# Side-chain swaps in a minibinder for a GyrI-like protein

The target is a GyrI-like domain-containing protein from Gammaproteobacteria, possibly one domain of a longer chain.

Target sequence: MKPVSIEAIQVHGLVVRTRNVDEMNPETSKIAPLWQQFWQDVAPLLDEQKSQVYGVYYDYESDASGEFNVMAGTDFLTNDNASLKPVTIEKGNYLVFVGKGDMPQTVINTWADIWAYFSADNCEYQRAYTTDFELWKGGDEVHIHIAVK

The binder is a 90-residue miniprotein with three helices.

Starting sequence: MKKKRRRYLKFFLMQSFKNMFIYALEKLENLKTKEEFEELKKELKENFEFFIKFIEDIDEEEIEEMKKIFEEVVEKLERLFKEKLKKRKQ

Modelled complex:
């Protein structure tokens, strides 16, 4: 598996700060409600041809076990919206894991593949924890980009 | 109509399952014993049942679909755990 070089990508959207332990409890979960709000408030501002939908993980406190920001966002809006926050997906090297098929099984399996790859004893790459992102390419396809050193 | 609302609910649930699974993988990294894994499975089941109760407008067909998916997720976690224990046999 070889990294790809990605240029910086400007994304705008809605942001929450969370940690994984809080996401398993509906009283503290923020990511699923974030996406619900995205589809309600941001999706009407998307352009079918120009806009891509991103889940961006950034501002990691440490690694995946600490706090981090999650943006539900897009790289193109038909109108400016001052309430949407910006993030830059950092220029760098990324390992890209592609899932295509029925959801949620596909995105779950893709994250399992990521976990298995980086858990291997002889893993070639180390996660950078700069910006990681999910690129949602329609109803049955997701590309998960993991930043590496 | 029903298809549009089902689509939004499905995406919400997809994110919920995804995030529960990501948490489970994080826990799995540091688990050492089968007892710890059984505790994780119990935690996930309790939280799944709580998520189902938290969701308004979910019907029995949707609940059954969610239960099937949850069972598949637990089975996958169990396979990954067994593989991780195998790596630690040294």
């Amino acid at each position: 598996m070889k990294p790809v070089s990605i240029e910086a990508i400007q994304v705008h959207g809605l942001v929450v700060r969370t940690r994984n332990v809080d996401e398993m409890n509906p009283e503290t979960s923020k990511i699923a409600p974030l996406w619900q709000q995205f589809w309600q408030d941001v999706a009407p501002l998307l352009d079918e041809q120009k806009s891509q939908v991103y889940g961006v993980y950034y501002d990691y406190e440490s690694d995946a076990s600490g706090e981090f920001n999650v943006m539900a966002g897009t790289d193109f809006l038909t109108n400016d919206n001052a309430s949407l926050k910006p993030v830059t997906i950092e220029k760098g090297n990324y390992l890209v894991f592609v899932g295509k098929g029925d959801m949620p099984q596909t995105v779950i399996n893709t994250w399992a593949d990521i976990w298995a790859y980086f858990s291997a004893d002889n893993c070639e790459y180390q996660r950078a924890y700069t910006t990681d992102f999910e690129l949602w390419k329609g109803g049955d396809e997701v590309h998960i980009h993991i930043a590496v050193k | 109509m029903k298809k549009k609302r089902r689509r939004y609910l499905k995406f919400f649930l997809m994110q919920s399952f995804k995030n529960m699974f990501i948490y489970a993988l994080e826990k799995l990294e540091n688990l050492k014993t089968k007892e710890e894994f059984e505790e994780l499975k119990k935690e996930l089941k309790e939280n799944f049942e709580f998520f189902i109760k938290f969701i308004e407008d979910i019907d029995e067909e949707e609940i059954e679909e969610m239960k099937k998916i949850f069972e598949e997720v637990v089975e996958k976690l169990e396979r990954l755990f067994k593989e991780k224990l195998k790596k630690r046999k040294q």

The site spans two largely helical stretches of the target, roughly Asn20 to Gln40 and Met103 to Ser119, along with strand residues Tyr57, Glu134 and Trp136. The binder's first helix lies across it, flanked by the other two.

All structures and binding outcomes here are computed, and none has been checked by experiment. Each step makes two swaps in the incumbent, the best design so far, and is judged against it.

## Step 1: E29R and N47S

E29R and N47S leave predicted binding about the same. Arginine gives up the hydrogen bonds from binder Glu29 to target Trp115 and Ser119, while serine adds one to the backbone of target Met24. Loss and gain may cancel. The starting design remains the incumbent.

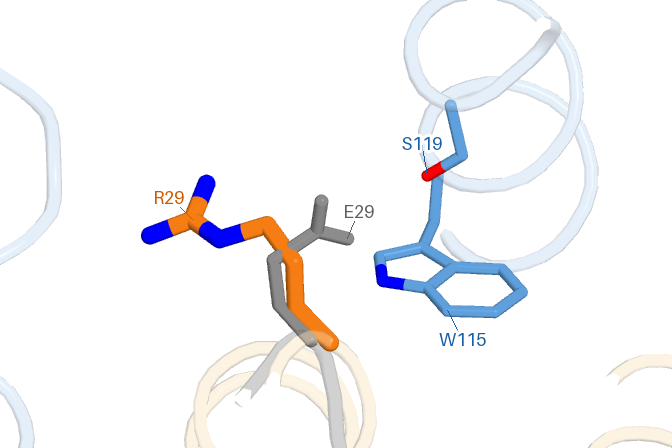
E29R near Trp115 and Ser119, with the old side chain gray, the new one orange and target residues blue. The close-ups each come from a single predicted structure, whose polar contacts are dashed; a bond that most other predictions lack is treated as absent in the text.

## Step 2: S16M and E72S

With S16M and E72S, the design comes out ahead in the prediction. Binder position 16 only grazes target Ala32, and position 72 only grazes target Gln105, both before and after, so the contacts do not explain the gain. Both swaps carry forward.

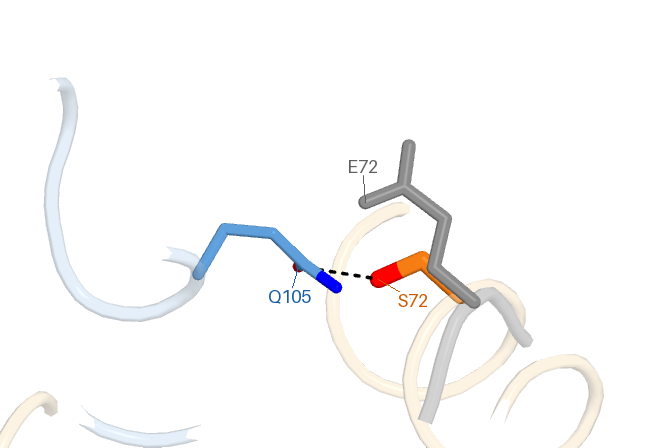
E72S beside target Gln105.

## Step 3: Y23Q and N47A

Y23Q with N47A is predicted to bind more weakly. Glutamine keeps the tyrosine's contacts with target Val21 and Met24, reaches Asn20 and even hydrogen-bonds to the Val21 backbone. Alanine, however, largely lets go of Met24. Losing the aromatic ring or thinning the cover over Met24 may outweigh the new bond. Neither swap is kept.

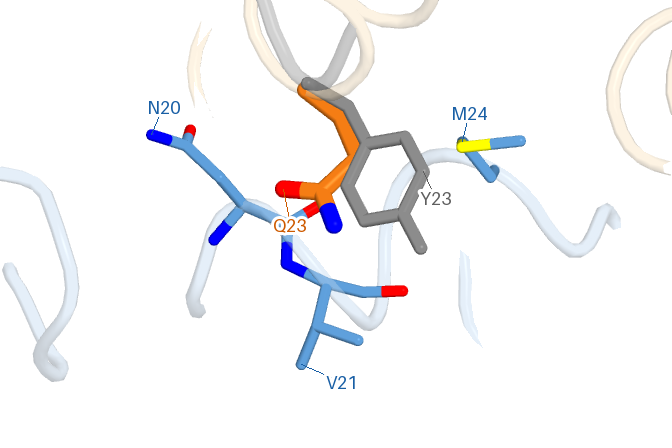
Y23Q with target Asn20, Val21 and Met24.

## Step 4: E26I and S72T

The modelled interaction gets weaker with E26I and S72T. Binder Glu26 hydrogen-bonds to target Asn20 and touches Ser65; isoleucine rests against Asn20, Ala64 and Trp115 but cannot make that bond. Binder Leu25 also loses its backbone hydrogen bond to Trp115, and Thr72 makes no lasting contact. The lost polar links are a plausible cause, and the incumbent stands.

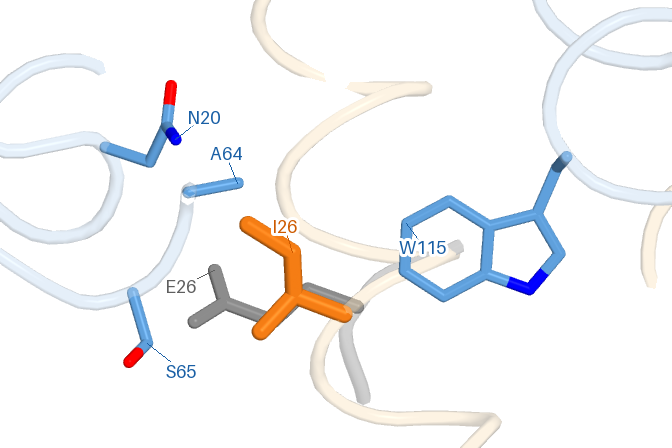
E26I among target Asn20, Ala64, Ser65 and Trp115.

## Step 5: M20V and F50M

M20V and F50M make little difference to the prediction. Valine still meets target Met24, and methionine keeps the phenylalanine's contact with target Pro26, though not with Glu27. Other hydrophobic side chains seem adequate here, but the swaps are not adopted.

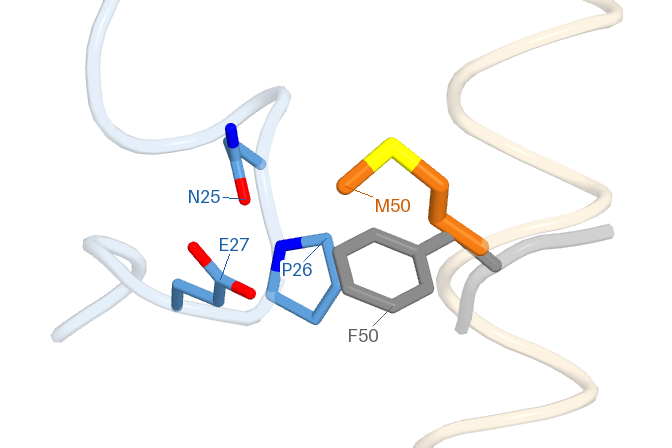
F50M near target Asn25, Pro26 and Glu27.

## Step 6: Y23K and E26D

Y23K and E26D come out far behind in the prediction. Lysine touches target Met24 but loses Val21, placing a charge where a ring covered nonpolar side chains. Aspartate retains glutamate's charge, yet appears too short to hold the hydrogen bond to target Asn20. Either could contribute, and both are dropped.

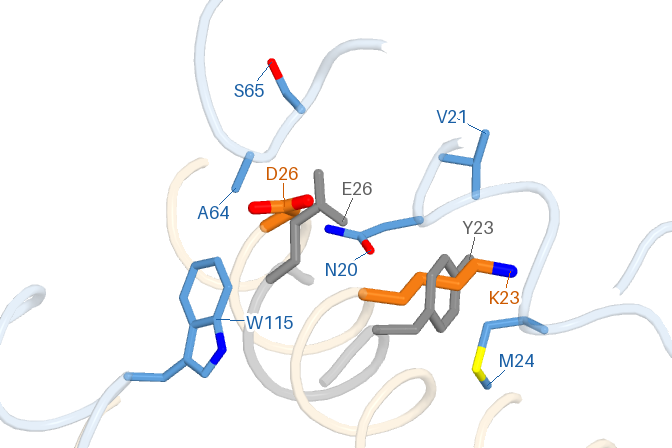
Y23K and E26D with target Asn20, Val21, Met24, Ser65 and Trp115.

## Step 7: L25K and F51M

L25K together with F51M is expected to hurt a great deal. Binder Leu25 lies against target Trp115 and hydrogen-bonds to it through the backbone, whereas lysine touches Ser119 instead. Binder Phe51 covers target Met24, Asn25, Pro26 and Ser29; methionine retains only Met24. Binder contacts with target Ile31 and Pro104 vanish too, suggesting a wider loosening. The pair is discarded.

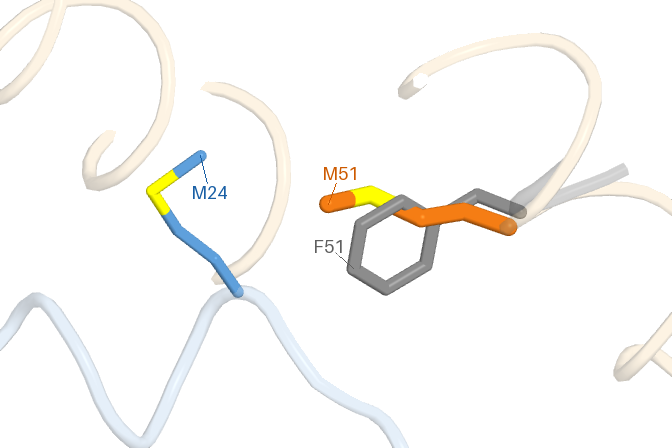
F51M by target Met24, with the old binder laid onto the new pose.

## Step 8: F11W and N19Q

The design with F11W and N19Q is predicted to bind more tightly. Tryptophan meets the same target residues as phenylalanine, Trp35, Trp39 and Trp136, and its larger ring may fill this aromatic patch better. Glutamine, one carbon longer than asparagine, keeps target Ile31 and also reaches Glu23. Credit cannot be divided between them, and both join the incumbent.

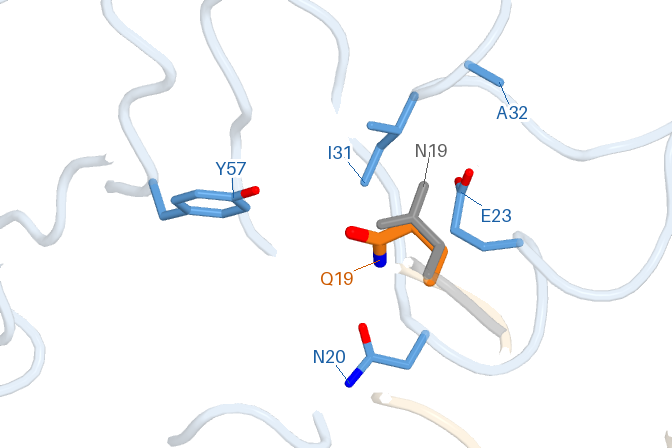
N19Q amid target Asn20, Glu23, Ile31, Ala32 and Tyr57.

## Step 9: Y8A and E71K

Predicted binding holds level after Y8A and E71K. Binder Tyr8 touches target Trp39 and Gln40, while alanine touches Gln36 and Gln40, so this ring seems dispensable. Position 71 has no persistent target contact with either charge. The incumbent stays.

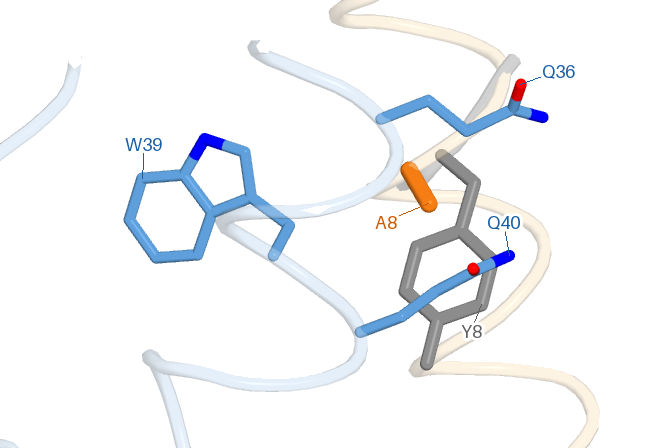
Y8A near target Gln36, Trp39 and Gln40.

## Step 10: I22Y and F54L

I22Y and F54L make the modelled interaction much weaker. Tyrosine keeps the isoleucine's contact with target Trp111 and adds Asn20, and leucine still meets target Pro26. Elsewhere, hydrogen bonds disappear between binder Leu25 and target Trp115, and between binder Lys76 and target Asn109. The bulky tyrosine may push the binder out of position, though the smaller leucine could also matter. Neither is retained.

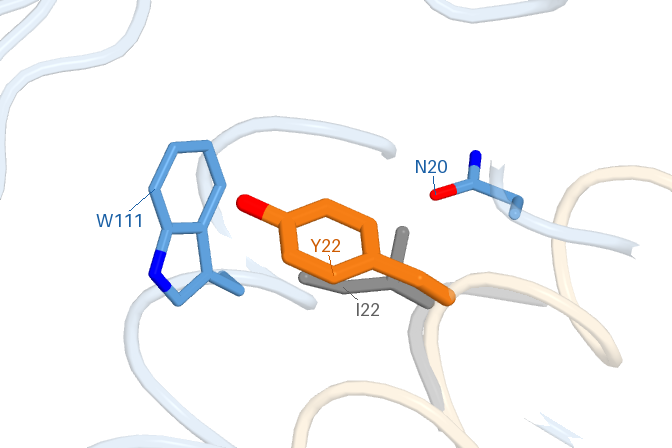
I22Y with target Asn20 and Trp111.

## Step 11: Q19L and L44P

Q19L and L44P come out behind in the prediction. Leucine touches target Glu23 and Ile31 just as glutamine does, but has no polar tip. Proline loses the faint contact between binder Leu44 and target Met24. Because proline lacks the backbone hydrogen a helix needs, distortion of the second helix is a reasonable suspect. Both swaps are set aside.

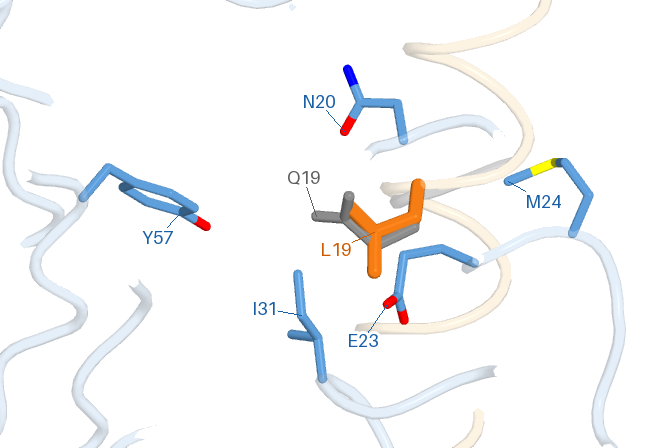
Q19L among target Asn20, Glu23, Met24, Ile31 and Tyr57.

## Step 12: I69T and K87R

With I69T and K87R, the modelled interaction is essentially unchanged. Threonine, branched like isoleucine, preserves the contact with target Pro104, and neither side chain at position 87 engages the target steadily. Nothing carries forward.

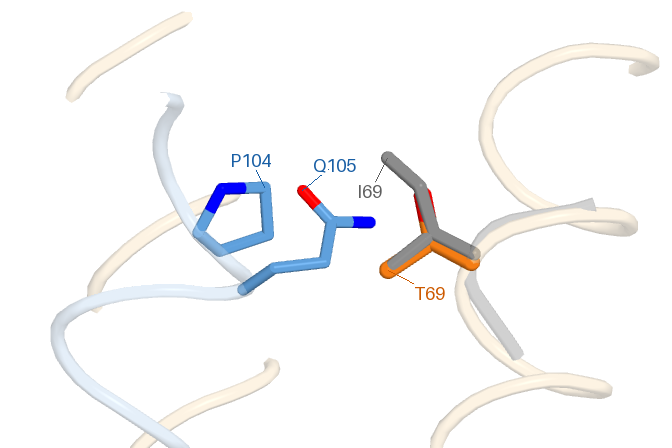
I69T beside target Pro104 and Gln105.

## Step 13: F12Y and K76I

F12Y and K76I come out even with the incumbent in the prediction. Tyrosine keeps the ring against target Ala32 and Pro33 and adds Gln36. Isoleucine gives up the lysine's hydrogen bond to target Asn109, merely brushing that residue and Ile108. Either the bond matters little or the added contact compensates. The incumbent is unchanged.

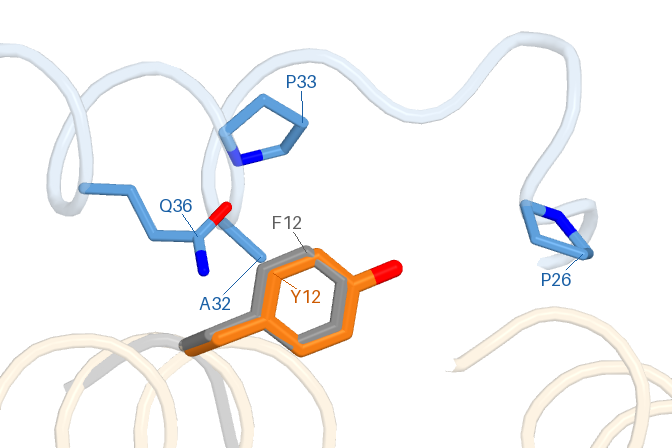
F12Y with target Pro26, Ala32, Pro33 and Gln36.

## Step 14: K76I and K87R

Pairing K76I with K87R is expected neither to help nor to hurt. The hydrogen bond to target Asn109 is again lost, while binder Arg87 now forms a salt bridge with target Asp121. That bridge was absent in step 12, so it looks unreliable. Neither swap is taken up.

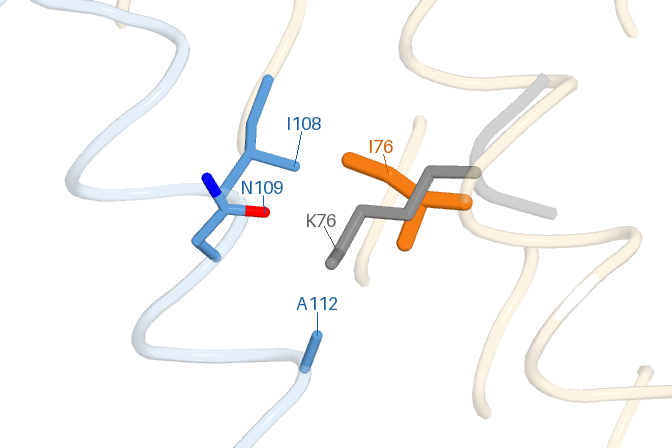
K76I near target Ile108, Asn109 and Ala112.

## Step 15: K18E and F21Y

K18E and F21Y give a weaker modelled interaction. Binder Lys18 hydrogen-bonds to target Tyr57 and forms a salt bridge with Glu134. Glutamate loses both and, despite a new hydrogen bond to target Trp111, puts a negative charge close to Glu134. Tyr21 keeps the phenylalanine's contacts with target Ile108 and Ala112 and adds Trp111. Charge repulsion is the likelier cause, though it is not tested alone. The incumbent holds.

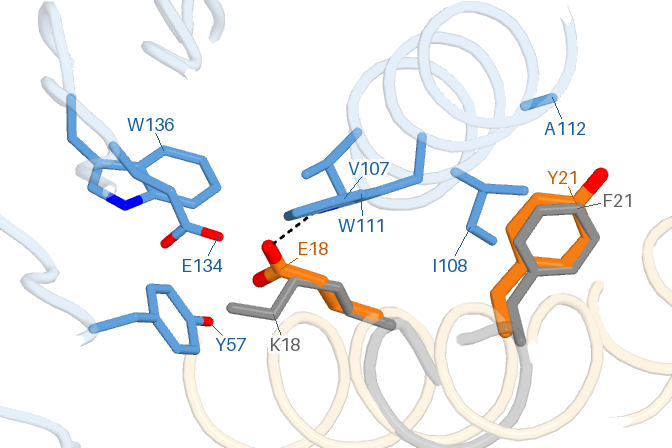
K18E and F21Y with target Tyr57, Ile108, Trp111, Ala112 and Glu134.

## Step 16: F12Y and I69T

The prediction hardly moves for F12Y with I69T. Binder Tyr12 stays against target Ala32 and Pro33, and Thr69 against Pro104. Each again looks like a tolerated substitute, and neither is adopted.

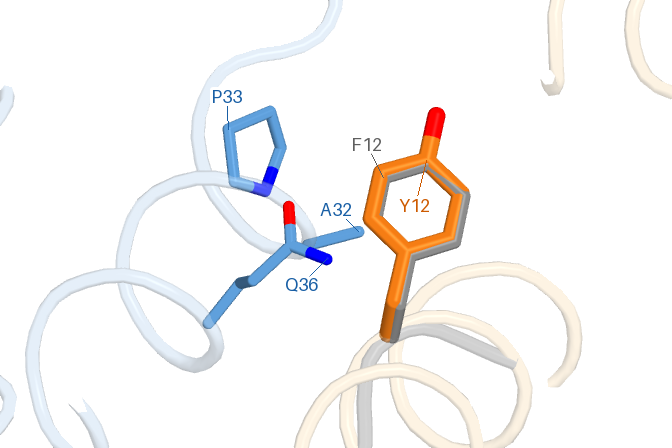
F12Y by target Ala32, Pro33 and Gln36.

## Step 17: Y8I and K45E

Y8I and K45E are predicted to bind about as tightly as the incumbent. Like alanine earlier, isoleucine trades target Trp39 for Gln36 while keeping Gln40. The charge reversal at binder position 45 involves no stable target contact. The incumbent remains.

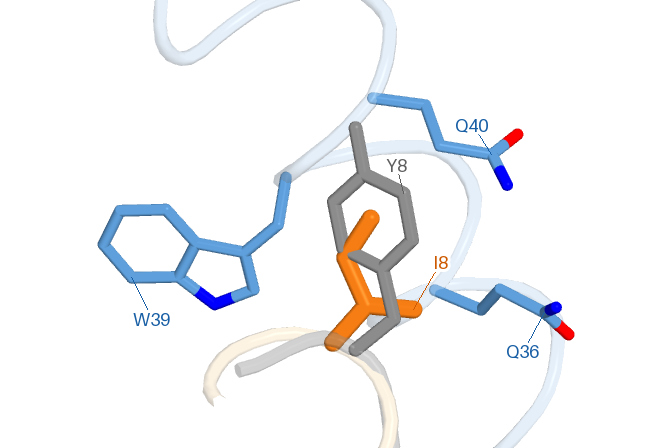
Y8I near target Gln36, Trp39 and Gln40.

## Step 18: Y8T and F50Y

Y8T and F50Y bring no clear change in predicted binding. Threonine keeps target Trp39 but loses Gln40. Binder Tyr50 still covers target Pro26 and adds a hydrogen bond to Glu27, which may gain little if water can satisfy those groups equally well. The swaps are not kept.

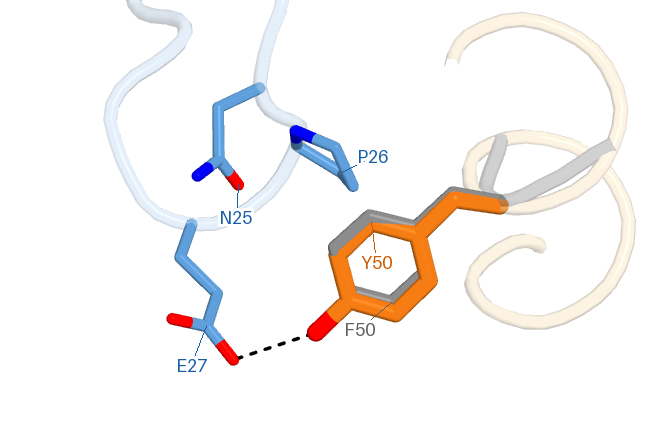
F50Y with target Asn25, Pro26 and Glu27.

## The resulting design

The best design is the one from step 8, carrying F11W, S16M, N19Q and E72S. It comes out ahead of the start in the prediction, and its interface is modelled with confidence.

Final sequence: MKKKRRRYLKWFLMQMFKQMFIYALEKLENLKTKEEFEELKKELKENFEFFIKFIEDIDEEEIEEMKKIFESVVEKLERLFKEKLKKRKQ

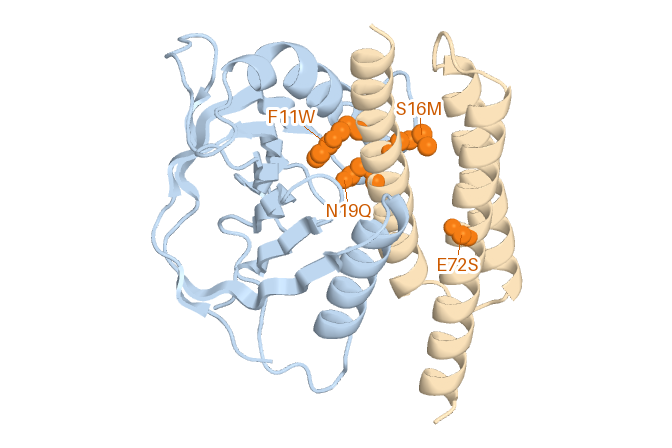
The final complex, with the target pale blue, the binder pale orange and side chains that differ from the start as orange spheres.

## What this target wants from a binder

The predictions favor a first helix that matches the target's aromatic and nonpolar surfaces: tryptophan at binder position 11 against Trp35, Trp39 and Trp136, isoleucine at 22 against Trp111, tyrosine at 23 over Val21 and Met24, and leucine at 25 against Trp115. On the second helix, they favor keeping Phe51 and Phe54 over target Pro26.

The preferred polar side chains are long ones: lysine at binder position 18 for target Tyr57 and Glu134, glutamine at 19 for Glu23 and Ile31, and glutamate at 26 near Asn20 and Ser65. Met16 and Ser72 accompany a predicted gain without an evident reason. Since swaps come in pairs, each individual preference is an inference.

Binder positions 8, 12, 50, 69 and 76 tolerate the alternatives tried. The predictions argue against a negative charge facing target Glu134, lysine in place of binder Tyr23 or Leu25, a bulky ring at 22, a shorter or nonpolar side chain at 26, and proline within the second helix.